Scientist: What surface does this antibody Fv cover on the DUF2007 domain-containing protein from Paludibacter sp. 47-17?

The target is: MDDKLVKLKTYERMEEALLDQGILAENNIQCSIQNSVSAEILPMLYELDEGIALLVFEQDENKAREILKDYHQADITP

The starting binder is: VH: QVHLQQSGAELLRPGTSVKMSCKASGYTLPNRADGWTKQRPGHGLEWIGDINSEKDIINYNEKFKGKATLTADKSSSTAYMQFSSLTSEDSAIYYCARWELDSYVIELSVYWGQGTSVTVSS VL: DIILTQDELSNPVTSGESVSISCRSSKSLTASPLVSYLNWFLQRPGQSPQLLIYLASHRASGVSDRFSGSGSGTDFTLEISRVKAEDVGVYYCQQTLQYPLTFGGGTKLEIK

Computed backbone of the complex, before any changes:
Amino acid sequence: MDDKLVKLKTYERMEEALLDQGILAENNIQCSIQNSVSAEILPMLYELDEGIALLVFEQDENKAREILKDYHQADITP
Amino acid sequence: QVHLQQSGAELLRPGTSVKMSCKASGYTLPNRADGWTKQRPGHGLEWIGDINSEKDIINYNEKFKGKATLTADKSSSTAYMQFSSLTSEDSAIYYCARWELDSYVIELSVYWGQGTSVTVSS
Amino acid sequence: DIILTQDELSNPVTSGESVSISCRSSKSLTASPLVSYLNWFLQRPGQSPQLLIYLASHRASGVSDRFSGSGSGTDFTLEISRVKAEDVGVYYCQQTLQYPLTFGGGTKLEIK
């Protein structure tokens, strides 16, 4: 039983991360947004330019990537 | 895997200084820092401070400010801790530990040195 | 400073049984839904500490699945199933939410 978290995607803007989080939540994928993953895990590993990260469980990574890929292709295809 | 080799045991007189080393070898991750921990018999573990030499960031426990000085030599992959004005309260085992975070799979690794025993004679 | 309190185990544990070790924090260590800033270490007699659990519930690489961590907020538990002789030692919890980093006082595990 692998409960490890992985960094699915990083973002420059919070609204982009919130959108993807909502898409994953709609599809029953647990996820969490972290503003500075290293600093939130260990303050001695702080990195100023780490960005905003969307975390999912490792077992959900492939499904989450396909869901986001399908959504964004359908959303931006003219 | 990272291996940490600490310098040997020290027997010292009060009022002197000691500088101990912690040399890292093996494969290491870029997101890393070295921490120092004091262990006296019956007192458990006490965090002294840590150093991120890649970012030039050093954090000290307020209890050890002015007592401990952390430095690192990146070219030799060696971290150092110097204690000044030694007293019997400084007699302890001192551990270095390398903290590494894999930022893709959120996985923390901690590699401990074998410890340096410091004895300050009264 | 964040104070971590660990209770003593009352008696040596029988080999093959399960044991729970508690850690209580003076401040919530849960900053986001999936992340609590608590680690567990084992120090076997004469050895350096070894990381067992990070982020309250994640096993470090190479650590037996007999070890599991749980809890959130201020209350955390390390569970050890099918206790073996190699599990003897002192168990420390540690918080990494804020400086200064602090450890619990330790919980000694002995087997009769």

Colleague: It covers strands bearing Leu5, Leu55 and Phe57, and a hydrophobic helix-and-loop stretch from Ile41 to Leu45. All structures and outcomes here are computed predictions, not assay results. Binder residues are marked heavy or light and numbered sequentially along each chain; the others are the target's.

Scientist: True or false: combining heavy p.Asp50Tyr, heavy p.Ile106Trp and light p.Leu34Trp weakens binding.

Colleague: True, predicted binding weakens. Heavy Asp50 lies against Met44, while heavy Ile106 and light Leu34 both meet Leu5. Larger rings may crowd these sites, but the mutant's pose is uncertain. The starting design remains the incumbent, our best so far.

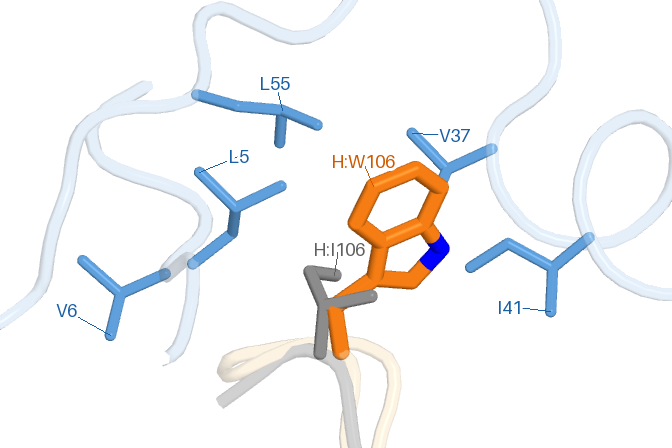
Heavy p.Ile106Trp is overlaid on the earlier pose near Leu5, Ile41 and Leu55, with the old side chain gray, the new orange and target residues blue. Throughout, dashed lines are the polar contacts of just the one model drawn; only those that persist from model to model count as bonds in the text.

Scientist: Could heavy p.Tyr104Leu cost the binder some grip?

Colleague: Yes, the modelled grip loosens. In CDR-H3, heavy Tyr104 pairs backbones with Lys7 and hydrogen-bonds to Glu61. Leucine's side chain cannot hydrogen-bond, a plausible cause, although no reliable pose emerges.

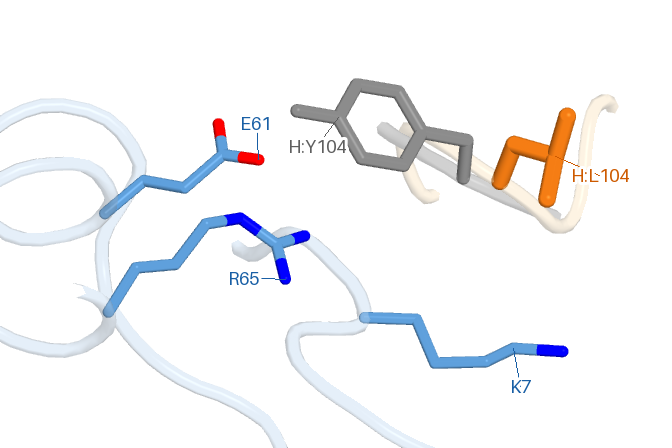
Heavy p.Tyr104Leu appears with Lys7, Glu61 and Arg65.

Scientist: What is the impact of heavy p.Ser103Asp?

Colleague: Predicted strength is essentially unaffected. The serine only grazes Lys7; aspartate makes a backbone hydrogen bond to it, apparently adding little. The incumbent stays.

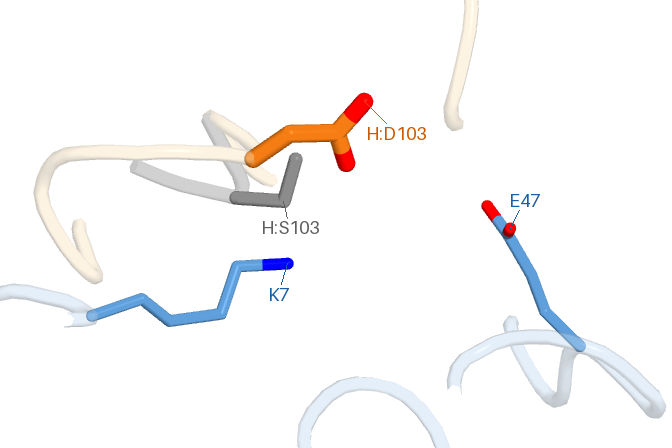
Heavy p.Ser103Asp appears with Lys7 and Glu47.

Scientist: Will heavy p.Asn52Asp, heavy p.Ser103Leu and light p.Leu34Met let it engage more strongly?

Colleague: No, less strongly, by prediction. In the incumbent, heavy Asn52 hydrogen-bonds to Met44's backbone and light Leu34 nestles against Leu5 and Phe57. Aspartate lacks the amide donor and methionine is more flexible. Either might hurt, but the mutant cannot be placed confidently.

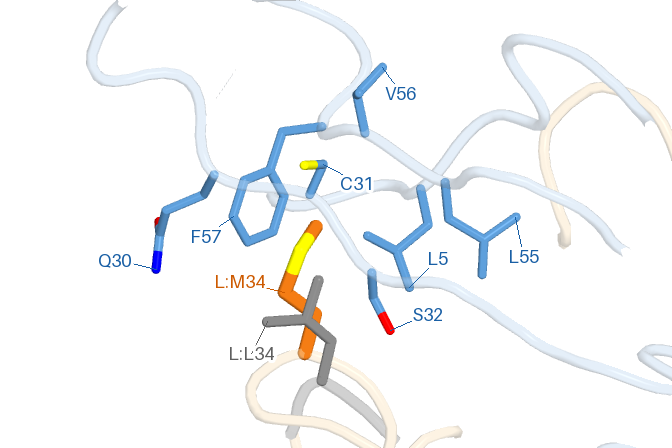
Light p.Leu34Met appears with Leu5, Cys31, Ser32 and Phe57.

Scientist: True or false: heavy p.Ser103Gln, heavy p.Val105Phe and light p.Leu101Met make a weaker binder.

Colleague: True, it is predicted to be weaker. Heavy Val105 rests against Lys4, and light Leu101 skims Pro43 and Met44. Phenylalanine could be too bulky, though without a dependable pose that is conjecture.

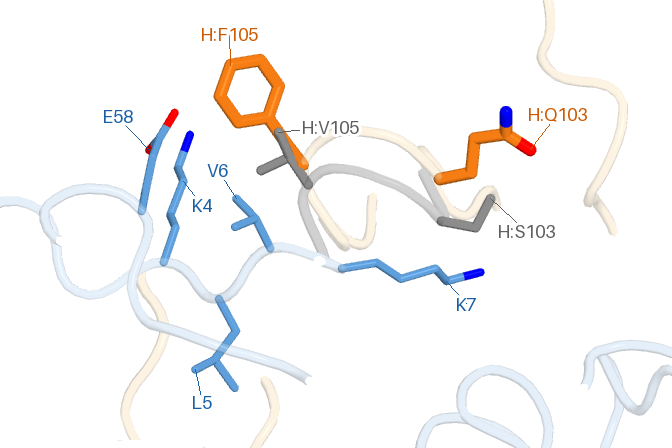
Heavy p.Val105Phe and p.Ser103Gln are overlaid on the earlier pose near Lys4, Val6 and Lys7.

Scientist: Could heavy p.Ser103Lys, heavy p.Val105Thr and light p.Ser32Thr loosen its hold?

Colleague: Yes, the computed hold loosens. The changes put positive charge near Lys7, make a Lys4 contact more polar, and add a methyl where light Ser32 hydrogen-bonds to Gln34. The new contacts are uncertain, and no single change can be blamed.

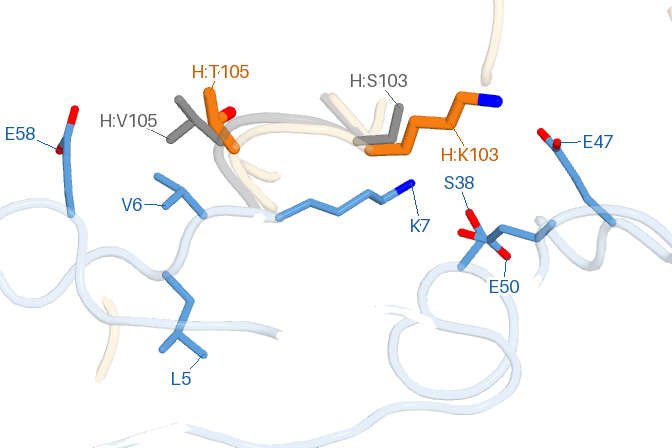
Heavy p.Ser103Lys and p.Val105Thr are overlaid on the earlier pose near Leu5, Val6 and Lys7.

Scientist: How do heavy p.Ser103Ala, light p.Ser32Asn and light p.Leu55Gln affect binding strength?

Colleague: It is expected to decrease. Light Leu55 covers Ile41, which may suit polar glutamine poorly, and asparagine might disturb the Gln34 bond. The pose is too doubtful to tell.

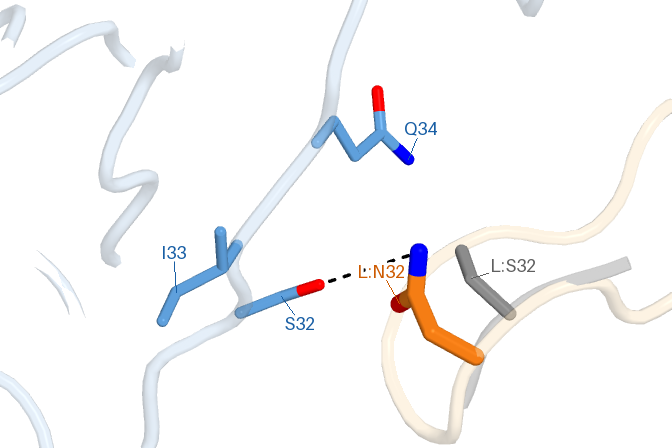
Light p.Ser32Asn appears with target Ser32, Ile33 and Gln34.

Scientist: Will light p.Leu55Ile alone strengthen engagement?

Colleague: No, predicted engagement is about as strong. Isoleucine preserves the hydrophobic contact with Ile41. Elsewhere, CDR-H3 gains contacts with Val6 and Lys7, while light His58 stops leaning on Asp3. The change is not kept.

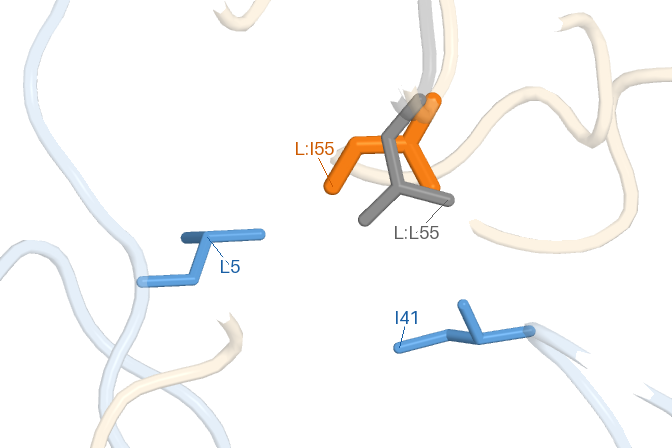
Light p.Leu55Ile appears with Leu5 and Ile41.

Scientist: True or false: heavy p.Leu101Val, light p.Val35Pro and light p.Tyr99Phe weaken binding.

Colleague: True, according to the predictions. Heavy Leu101 reaches Ser38 and Ile41, and light Tyr99 hydrogen-bonds to Met44's backbone. Shorter reach, a missing hydroxyl or proline's constraint on CDR-L1 could each matter; the mutant's placement is unresolved.

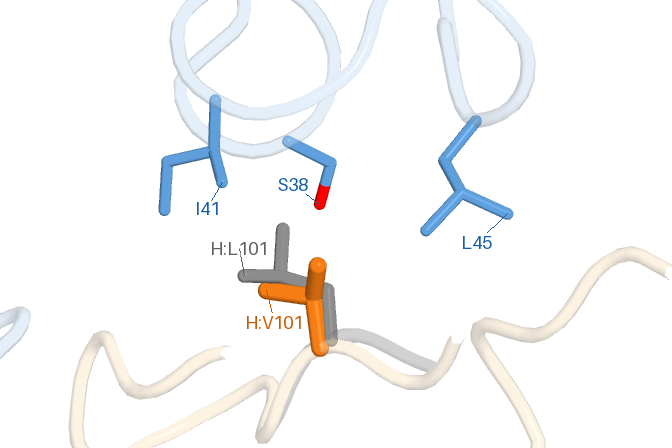
Heavy p.Leu101Val appears with Ser38, Ile41 and Leu45.

Scientist: Could light p.His58Phe cost some grip?

Colleague: No, the predicted grip tightens. This CDR-L2 histidine lies along Asp3, Lys4 and Leu5, hydrogen-bonding to Asp3's backbone. Phenylalanine gives up that bond and settles against Leu5 and Phe57, suggesting that this patch prefers a nonpolar ring. This mutant becomes the incumbent.

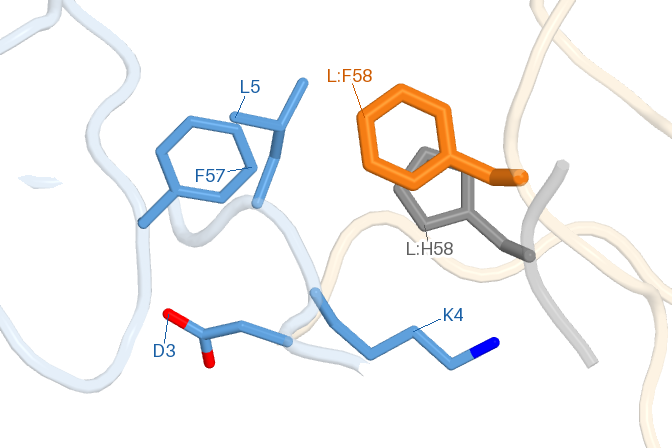
Light p.His58Phe appears with Asp3, Lys4, Leu5 and Phe57.

Scientist: What is the impact of adding heavy p.Asp102Gly, light p.Tyr37Phe and light p.Ala56Gly?

Colleague: Computed binding strength increases. Light Tyr37 hydrogen-bonds to Gln34 in the incumbent; phenylalanine instead lies against Ala39, Glu40 and Ile41. Heavy Ser103 also gains a backbone bond to Lys7. Neither glycine position contacts the target steadily, before or after, but both could alter loop shape, so credit stays with the set. All three carry forward.

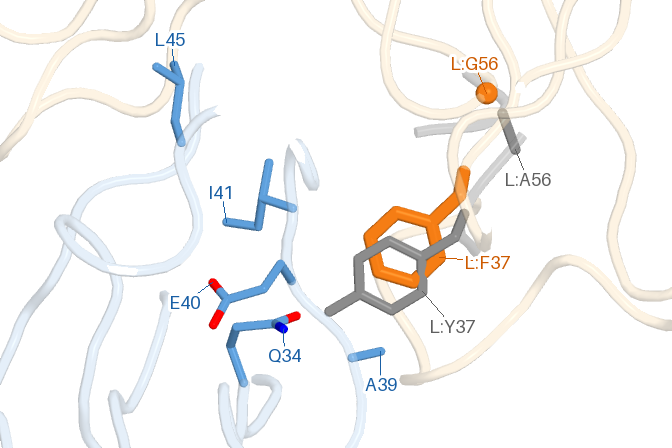
Light p.Tyr37Phe and p.Ala56Gly appear with Gln34, Ala39, Glu40 and Ile41.

Scientist: Will heavy p.Leu108Ile, heavy p.Ser109Lys and light p.Val35Ile let it engage more strongly?

Colleague: Yes, more strongly, as modelled. Heavy Leu108 only brushes Leu42, whereas isoleucine sits against Ile41 and Leu42. Light Val35 skims Leu5 and Leu55; the longer isoleucine meets Leu5 and Gln34. Heavy Leu101 gains contact with Ser38, while heavy position 109 has no steady partner either way. Filling loose spaces may explain the gain, and these changes join the incumbent together.

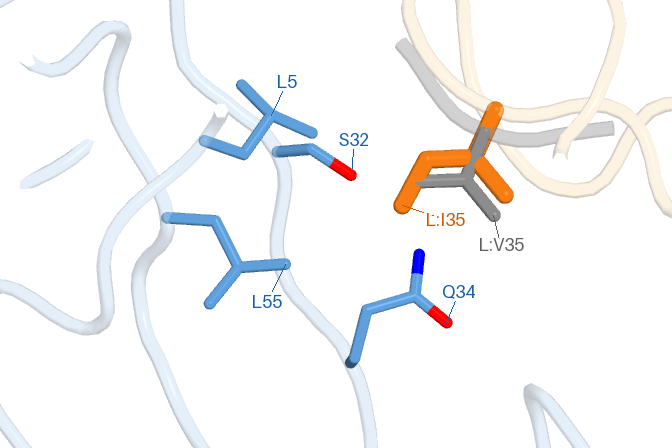
Light p.Val35Ile appears with target Leu5, Ser32, Gln34 and Leu55.

Scientist: True or false: heavy p.Ala33Pro makes a weaker binder.

Colleague: True, predicted binding falls. This CDR-H1 alanine touches Met44, and proline reaches Leu45 too. However, the pose shifts: heavy Asn31 loses its Ser38 bond and Leu45 contact, and heavy Asn52 loses its bond to Met44's backbone. Those losses probably outweigh the extra packing, and alanine stays.

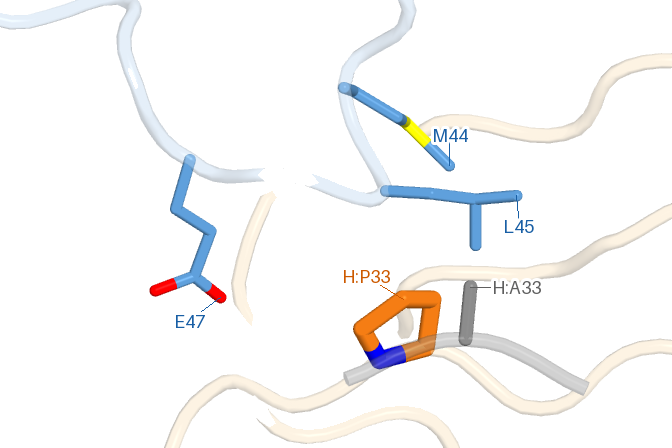
Heavy p.Ala33Pro appears with Met44, Leu45 and Glu47.

Scientist: Could heavy p.Tyr104His loosen the grip?

Colleague: No, the expected grip stays about the same. Histidine retains the Val6 contact, Lys7 backbone pairing and Glu61 bond, adding another bond to Lys7's backbone. Given the earlier leucine result, a ring that can hydrogen-bond seems to suit this site. The incumbent keeps tyrosine.

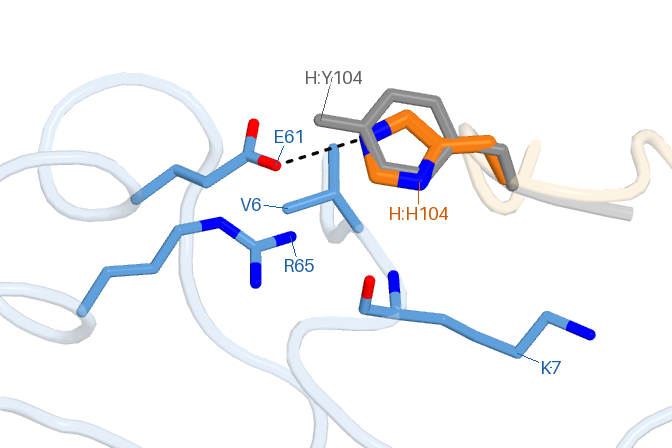
Heavy p.Tyr104His appears with Val6, Lys7, Glu61 and Arg65.

Scientist: How do heavy p.Ala33Trp, heavy p.Glu100Val and light p.Tyr99Met affect binding strength?

Colleague: Predicted strength decreases. Tryptophan still meets Met44, but valine loses the glutamate's faint contacts with Leu42 and Leu45, and methionine loses the tyrosine's hold on Pro43 and Met44's backbone. The pose shifts, again breaking the heavy Asn31 and Asn52 hydrogen bonds. Tryptophan's bulk may contribute, though it is not tested alone.

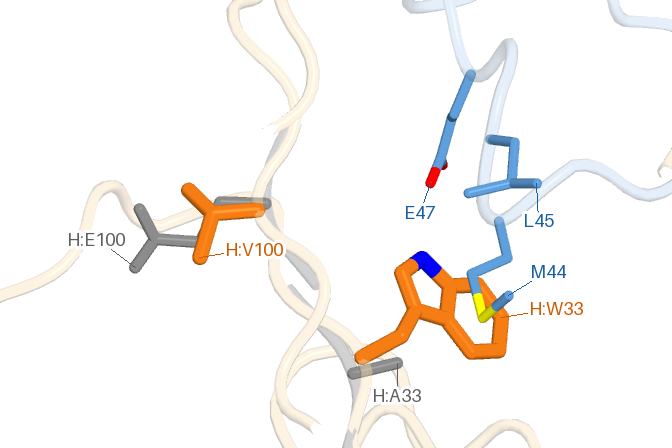
Heavy p.Ala33Trp and p.Glu100Val appear with Met44, Leu45 and Glu47.

Scientist: Which design is best overall?

Colleague: The incumbent carrying heavy p.Asp102Gly, p.Leu108Ile and p.Ser109Lys, with light p.Val35Ile, p.Tyr37Phe, p.Ala56Gly and p.His58Phe. It is predicted to bind far better than the start, with a confidently modelled interface.

Its sequence is: VH: QVHLQQSGAELLRPGTSVKMSCKASGYTLPNRADGWTKQRPGHGLEWIGDINSEKDIINYNEKFKGKATLTADKSSSTAYMQFSSLTSEDSAIYYCARWELGSYVIEIKVYWGQGTSVTVSS VL: DIILTQDELSNPVTSGESVSISCRSSKSLTASPLISFLNWFLQRPGQSPQLLIYLGSFRASGVSDRFSGSGSGTDFTLEISRVKAEDVGVYYCQQTLQYPLTFGGGTKLEIK

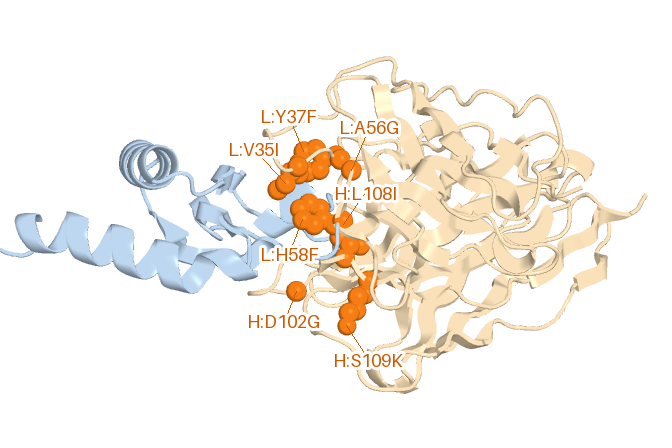
The final complex shows the target in pale blue, the binder in pale orange and side chains that differ from the start as orange spheres.

Scientist: So what does this target want from a binder?

Colleague: The predictions favor hydrophobic cover over two patches. Around Leu5 and Phe57, that means aromatic light Phe58 with aliphatic light Leu34, light Ile35 and heavy Ile106. From Ile41 to Leu45, it means rings at light Phe37 and heavy Trp99, with branched side chains at heavy Leu101, heavy Ile108 and light Leu55.

They also favor keeping the polar anchors: CDR-H3 backbone pairing with Leu5 and Lys7, a hydrogen-bonding ring at heavy 104 for Glu61, acidic heavy Glu107 for Lys4, heavy Asn31 for Ser38, and heavy Asn52 and light Tyr99 for Met44's backbone. They argue against proline at heavy 33, leucine at heavy 104 and, less certainly, bulky rings where smaller side chains already fit.